The starting design is a 69-residue minibinder that lays its second helix against an SCP2 domain-containing protein from Leptolyngbyaceae.

Target sequence: MKPWQIAIDEKELRNNLDENQRKILDQGSKLSSAERIEGIKILLELKETYWKTVGEKNPFVIQFCITDEPSESWYVKVDKEGGLAAQGTYSSEKPPTVTWTSDFADLERTFQGIVPAKLDIVGDRNILKTFFAALYQSSPYSS

Starting binder: MDKKLLNKVVKEVLEPIEDPYFRENVRIRIVIHAVLDKEEFDKNPEKYAKELVKIFKKYVKKELKLMKQ

The two are predicted to dock like this:
């Protein structure tokens, strides 16, 4: 698939979003966890085939633990059926592949490209690098 | 983490980018990449910064070329 074909698909998906969903994607850095999760779900759907391929080869779970607001914690799971994002703590016999622990403000700072004051990461950091690279593609042509 | 050096990396990589949406996403990616690599960055900041510039300039050049097509 050529990069501009991905760009065309992304624009078509954005055009089919309602106004609230489009606002969520465009706001970025001012989101609650629920709004962040919805934006991430949309982005996972945009590249569904990519995430299914990744998940089939190397399934993973990223847990975001929010220390000052534990109810705002959320996770991303990628497996052979694609990617999903959900509020809460991932509960399974296996621990998350990587766990991000910070307060709410430092999570938001990092998503805004601001160096967090305190961030603890346990597990496979390369999963986070790959996830953020795919998530923050500023151009559809970079896939 | 040497934030001044990181900002210098960002400024250098972003220099050829005119589109504000692309600029902001590249800026965010650079910072997140460095944050996730904090230990390597802190070990040898100048060497890491040079590698970061190299990686992201290559990415930006590829993306700008694709945008023309």
């Amino acid at each position: 698939m050529k990069p501009w074909q991905i760009a065309i698909d992304e624009k078509e998906l954005r055009n089919n979003l309602d106004e609230n969903q489009r606002k969520i994607l465009d706001q970025g850095s001012k989101l609650s966890s629920a709004e962040r999760i919805e934006g991430i779900k949309i982005l996972l759907e945009l590249k569904e085939t990519y995430w299914k391929t990744v998940g089939e080869k190397n399934p993973f779970v990223i847990q975001f633990c929010i220390t000052d607001e534990p109810s705002e914690s959320w996770y991303v799971k990628v497996d052979k059926e694609g990617g999903l994002a959900a509020q809460g703590t991932y509960s399974s016999e296996k621990p998350p592949t990587v766990t991000w622990t910070s307060d709410f403000a430092d999570l938001e700072r990092t998503f805004q490209g601001i160096v967090p004051a305190k961030l603890d990461i346990v597990g496979d950091r390369n999963i986070l690098k790959t996830f953020f690279a795919a998530l923050y593609q500023s151009s559809p042509y970079s896939s | 983490m040497d934030k001044k050096l990181l900002n210098k990396v960002v400024k250098e990589v972003l220099e050829p980018i005119e589109d504000p949406y692309f600029r902001e996403n590249v800026r965010i990616r650079i910072v997140i990449h460095a944050v996730l690599d904090k230990e390597e960055f802190d070990k040898n900041p100048e060497k890491y910064a040079k590698e970061l510039v190299k990686i992201f300039k290559k990415y930006v050049k590829k993306e700008l070329k694709l945008m023309k097509q």

Along that helix, the binder's I28, V31, I32, V35 and L36 cover a surface that includes the target's T110, G113, P116, L128, F132 and Y136. The binder's R27 hydrogen-bonds to the target's backbone, and its D37 forms a salt bridge with target K129. The binder's N-terminus rests by target V115, while its third helix reaches target S139 and Y141.

Structures and outcomes here are computed, not measured, with each edit's effect judged from a model's score for the predicted interface.

## L6F and R29M

Binder L6, in the first helix, grazes target V115, while binder R29 lies against target A133 and Y136. How does a variant with L6F and R29M fare?

Predicted affinity decreases, so the starting design remains the current lead. M29 keeps arginine's partners, but the binder moves, and neither its F6 nor its K3 holds target V115. The lost charge or the bulkier ring could be responsible.

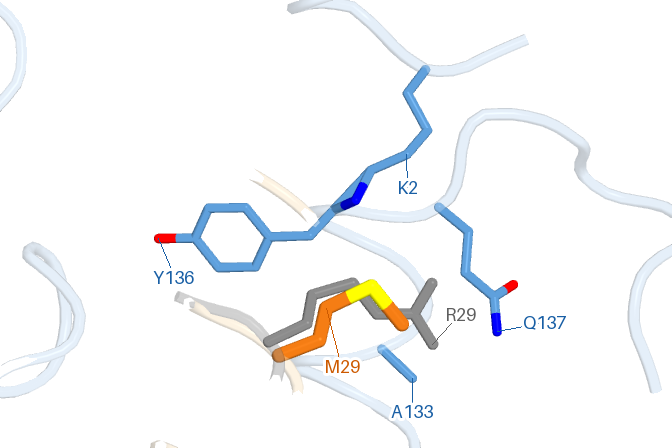
R29M near target A133, Y136 and Q137, with the old side chain gray, the new one orange and target residues blue. The close-ups each come from a single predicted structure, whose polar contacts are dashed; only those that persist from model to model count as bonds in the text.

## E24P and D37N

In the second helix, binder E24 brushes target Q112, and binder D37 pairs with target K129. What follows from E24P with D37N?

The variant is a far poorer predicted binder, and the model cannot place it reliably. Proline tends to disrupt helices, and neutral asparagine cannot form a salt bridge, so either edit might explain this.

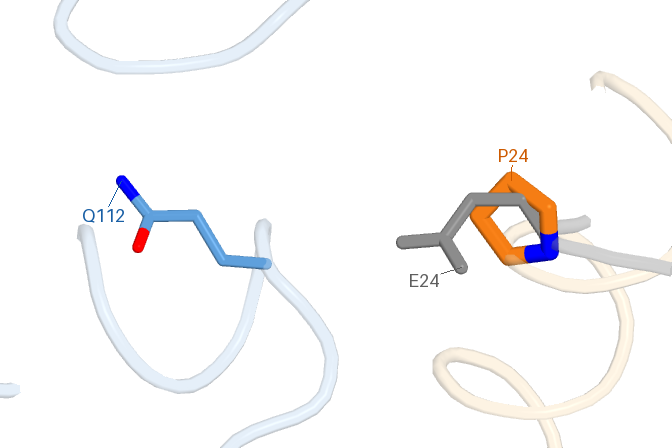
E24P beside target Q112.

## I55K and M67K

In the third helix, binder I55 has no lasting target contact, and binder M67 leans on target Y141. What do I55K and M67K do?

They are expected to enhance affinity, and this variant becomes the current lead. The binder repositions, with K55 still off the interface and K67 only skimming target S142. Lysine suits exposed helical sites, but the contacts do not explain the gain or assign it to either edit.

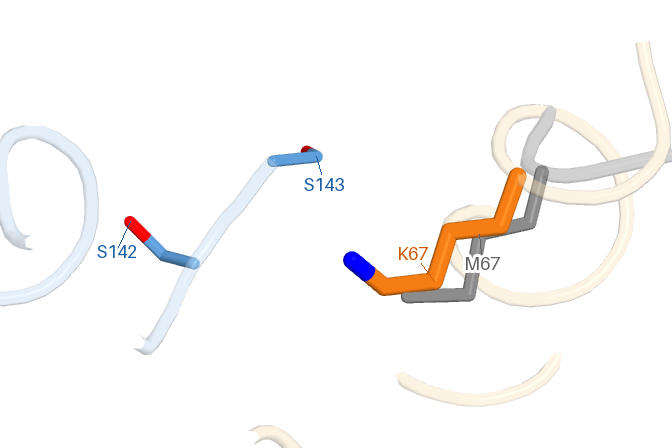
M67K near target S142 and S143, with the old binder laid onto the new pose.

## R27K

Binder R27 hydrogen-bonds to the backbone of target Q112 and G113. How does R27K, which keeps the positive charge, compare?

Predicted affinity falls sharply. The binder shifts, and K27 makes only glancing contact with those residues. Arginine's flat guanidinium group can donate hydrogen bonds to neighboring carbonyls at once, a geometry that lysine's shorter chain and single amine probably cannot reproduce.

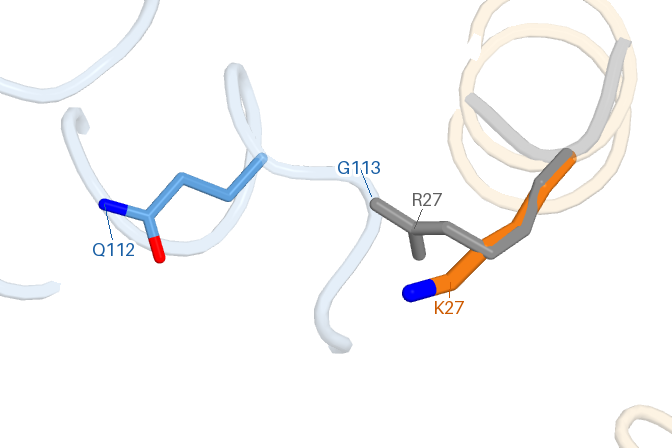
R27K at target Q112 and G113, with the old binder laid onto the new pose.

## L14V and H33F

Binder L14, in the first helix, makes no consistent target contact, and binder H33, in the second, grazes target K129. What is the effect of L14V with H33F?

This variant is a better predicted binder and takes over as the current lead. V14 stays off the interface, while F33 settles against target K129. In the adjusted pose, binder N25 gains a hydrogen bond to the backbone of target Q137. A nonpolar ring plausibly suits the hydrocarbon stem of the target's lysine, though this pair alone cannot establish that.

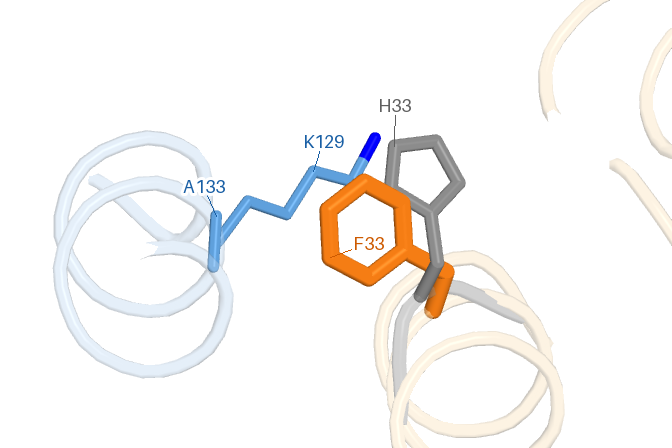
H33F beside target K129 and A133.

## R27L

Binder R27 still bonds to the backbone of target Q112 and G113. What happens with the nonpolar R27L?

The variant is far inferior by the score, with no dependable placement on the target. Leucine's side chain cannot donate hydrogen bonds. Together with R27K, this suggests that the site needs arginine's reach and bonding pattern.

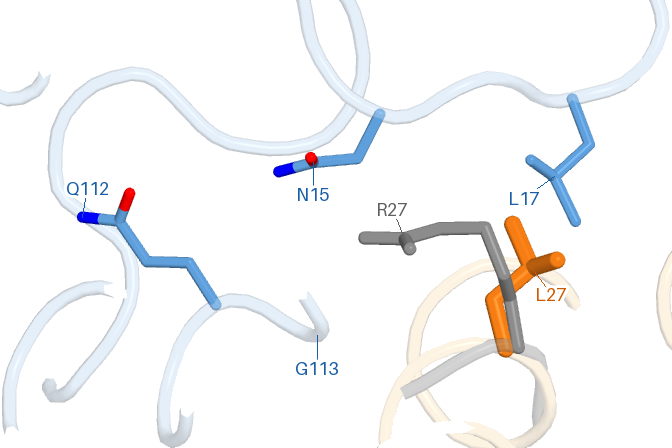
R27L near target Q112 and G113, with the variant laid onto the earlier design's pose.

## R23L

Binder R23 sits in the second helix without a regular target partner. What does R23L bring?

It is expected to reduce affinity. L23 meets the target's M1 and Q5, and the binder's first helix picks up target I6 and I8. However, binder N25 and E63 lose their hydrogen bonds to target Q137 and S138. The new contacts seem to draw the binder into a less favorable position.

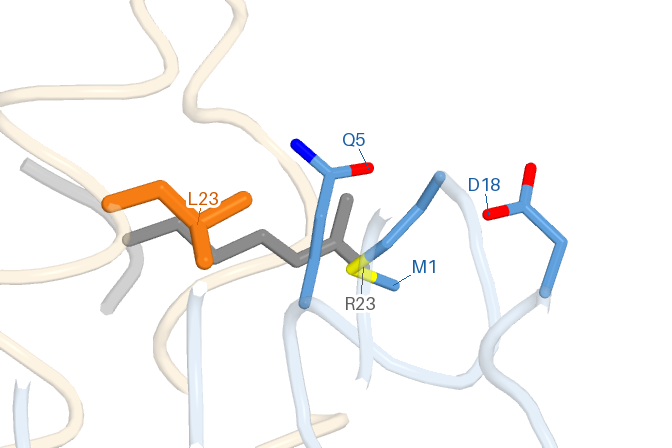
R23L with target M1, Q5 and D18.

## R23H and R29Q

Binder R23 has no stable partner, whereas binder R29 rests on target A133 and Y136. How do R23H and R29Q perform together?

Predicted affinity drops steeply. H23 stays unengaged, and Q29 trades target A133 for hydrogen bonds to target S138 and S139. As the binder moves, its N25 loses target Y136 and Q137. The new bonds apparently fail to offset the rearrangement, which either edit could cause.

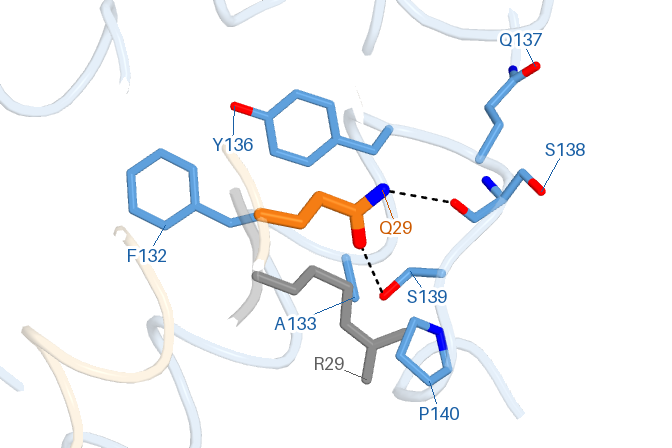
R29Q among target Y136, S138 and S139.

## R23E and R29I

The same binder arginines remain, R23 free and R29 against target A133 and Y136. What about R23E with R29I?

The result is a much poorer predicted binder, whose pose is uncertain. Glutamate reverses a charge, and branched isoleucine lacks arginine's length and polar tip. Their effects cannot be separated.

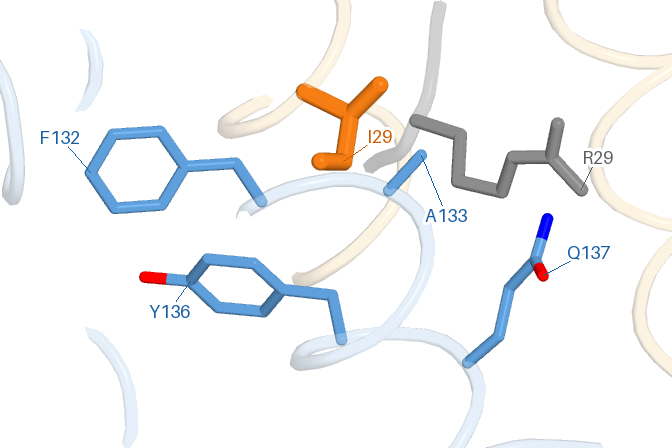
R29I near target F132, A133, Y136 and Q137.

## E24K and F33W

Binder E24 now has no persistent target contact, and binder F33 lies along target K129. Where do E24K and F33W leave the design?

It is far inferior by the score. K24 brushes target G28, and W33 keeps target K129. Despite some new contacts, the displaced binder loses I32's contact with target Y136 and the hydrogen bonds from its N25 and E63. Either the charge reversal or the larger ring may unsettle the helix's fit.

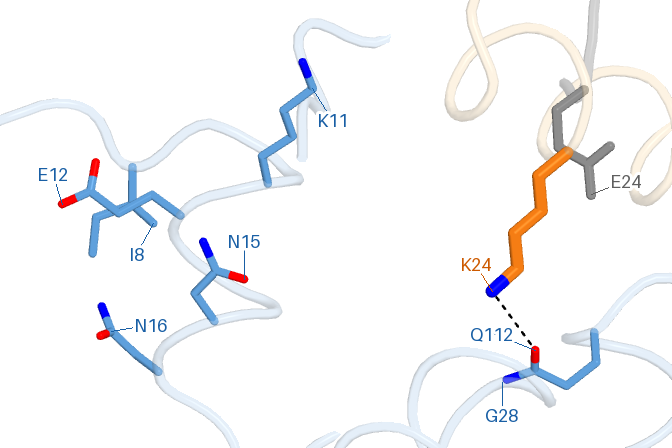
E24K near target K11, N15, G28 and Q112.

## I28Y and I32Y

Binder I28 contacts target Q112, G113 and Y136, and binder I32, a turn away, contacts target T110, F132 and Y136. How does the interface respond to I28Y and I32Y?

Predicted affinity decreases greatly, and no convincing pose emerges. These central positions probably lack room for a pair of large rings with polar hydroxyls, although neither edit is tested alone.

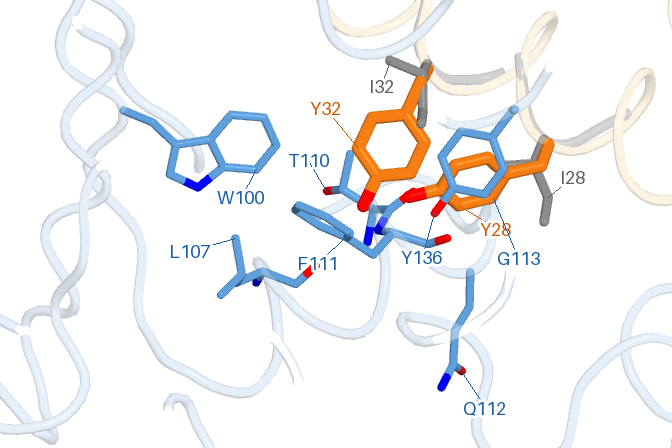
I28Y and I32Y near target T110, G113 and Y136, with the variant laid onto the earlier design's pose.

## F33W and K67M

Binder F33 rests on target K129, and binder K67 skims target S138. What comes of F33W with K67M, which restores the original methionine?

The variant is a poorer predicted binder. Both new residues keep the old partners, but binder N25 loses target Y136 and Q137. Both tryptophan variants lose the Q137 bond, hinting that the larger ring nudges the helix, though each carries another edit.

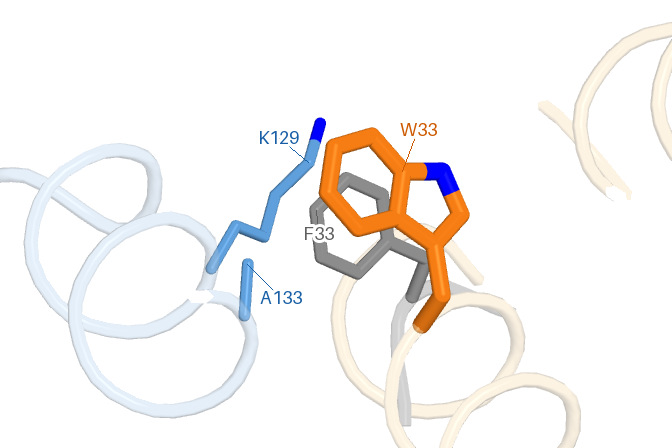
F33W beside target K129 and A133.

## I28Q and F33I

Binder I28 spans target Q112, G113 and Y136, while binder F33 covers target K129. What do I28Q and F33I change?

They are expected to reduce affinity greatly. Q28 no longer reaches target Y136, I33 leaves target K129 for Y141, and binder N25 and E63 lose their hydrogen bonds. A polar amide in the nonpolar center and the loss of the ring are both plausible causes.

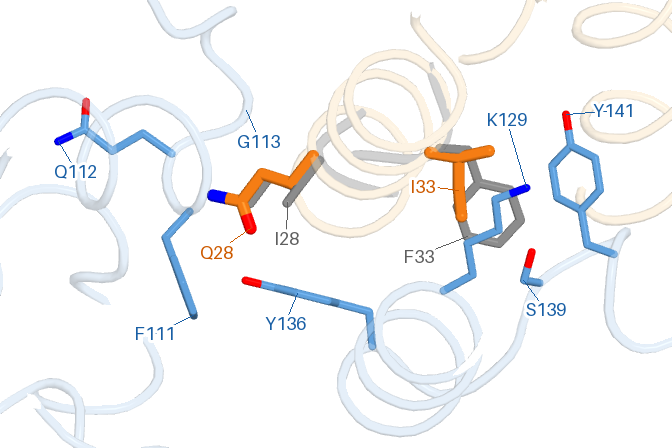
I28Q and F33I near target Q112, K129, Y136 and Y141, with the old binder laid onto the new pose.

## V14L

Binder V14 has no regular contact with the target. What happens when V14L restores the original leucine?

Predicted affinity increases, making this variant the current lead. L14 also stays off the interface, yet binder Y21 gains target G28, and binder R29 hydrogen-bonds to the backbone of target Y136. Leucine favors helices more than valine does and may support the binder's fold better. With L14V undone, H33F stands isolated as the source of the earlier gain.

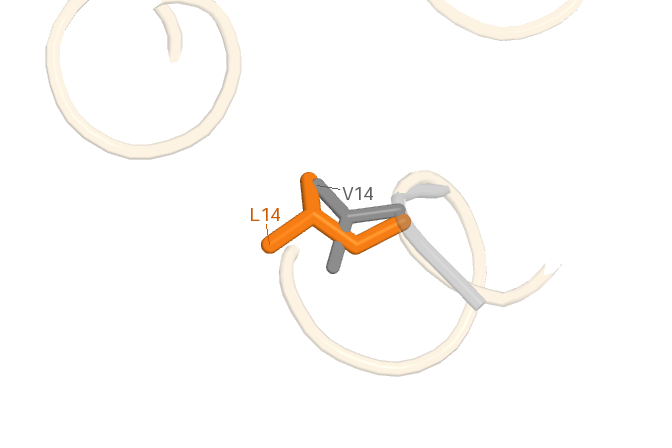
V14L, with the old binder laid onto the new pose and no target residue close enough to draw.

## N25D and L36I

Binder N25 lies against target Y136 and bonds to the backbone of target Q137. Binder L36 contacts target L128 and K129, and its backbone bonds to target R125. How do N25D and L36I compare?

The variant is much inferior by the score. I36 adds target I121, but D25 only grazes target Y136, and binder Y21 loses target G28, S138 and S139. Aspartate lacks asparagine's hydrogen-bond donor, which may explain the missing Q137 bond, though isoleucine's branching could also move the helix.

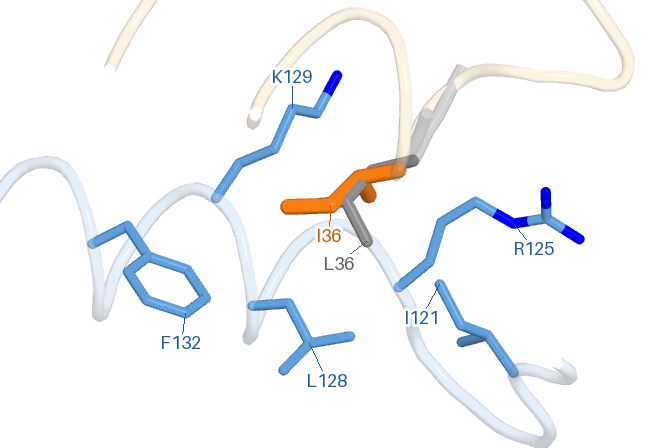
L36I among target I121, R125, L128 and K129.

## F33M and V35F

Binder F33 leans on target K129, and binder V35 on target V115 and P116. What results from F33M with V35F?

A large decrease in predicted affinity follows. M33 keeps target K129, while F35 leaves target V115 and reaches target W100, T110 and L119. Binder Y21 again loses target G28, S138 and S139. The bulky F35 may lever the helix out of place, but F33M could contribute.

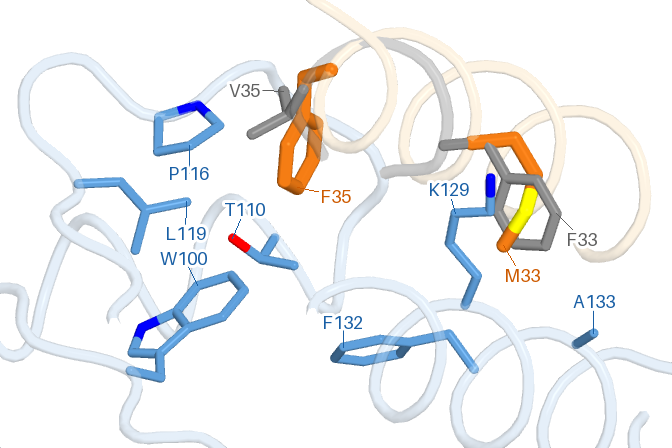
V35F and F33M near target W100, P116, L119 and K129.

## F22M and R29H

Binder F22 touches target S138, and binder R29 contacts target A133 and Y136, bonding to the latter's backbone. What do F22M and R29H do?

This variant is a far poorer predicted binder. M22 merely brushes target S143, H29 keeps only target A133, and binder Y21 loses target G28, S138 and S139. Histidine is probably too short to replace arginine's bond, though the lost phenylalanine ring may matter too.

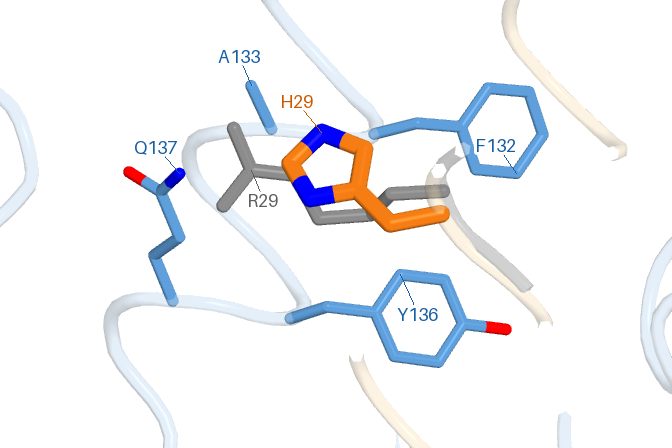
R29H near target A133, Y136 and Q137.

## What the predictions favor

The best design carries H33F, I55K and M67K. It is a far better predicted binder than the start, with a confidently modelled interface.

Final binder: MDKKLLNKVVKEVLEPIEDPYFRENVRIRIVIFAVLDKEEFDKNPEKYAKELVKKFKKYVKKELKLKKQ

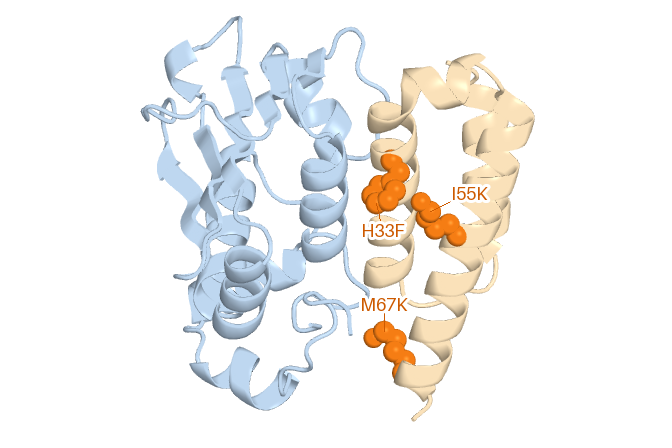
The final complex, with the target pale blue, the binder pale orange and side chains that differ from the start as orange spheres.

The predictions favor a helix with compact nonpolar side chains at binder positions 28, 31, 32, 35 and 36, covering target T110, G113, P116, L128, F132 and Y136. Phenylalanine at binder position 33 suits target K129, which also pairs with binder D37.

Around this center, they favor hydrogen bonds to the target's backbone. The clearest case is binder R27, bonding to target Q112 and G113. Binder N25 and R29 serve target Q137 and Y136, while binder Y21, F22 and E63 engage the loop around target S138. Away from the interface, binder position 14 favors leucine over valine, and the lysines at 55 and 67 are supported as a pair.

The predictions argue against replacing binder R27 or putting leucine at binder position 23. Less certainly, because the edits come in pairs, they disfavor bulky or polar residues in the nonpolar center, proline in the binding helix, and replacing binder N25, R29, F33 or D37. New contacts tend to count for little when the established backbone hydrogen bonds are lost.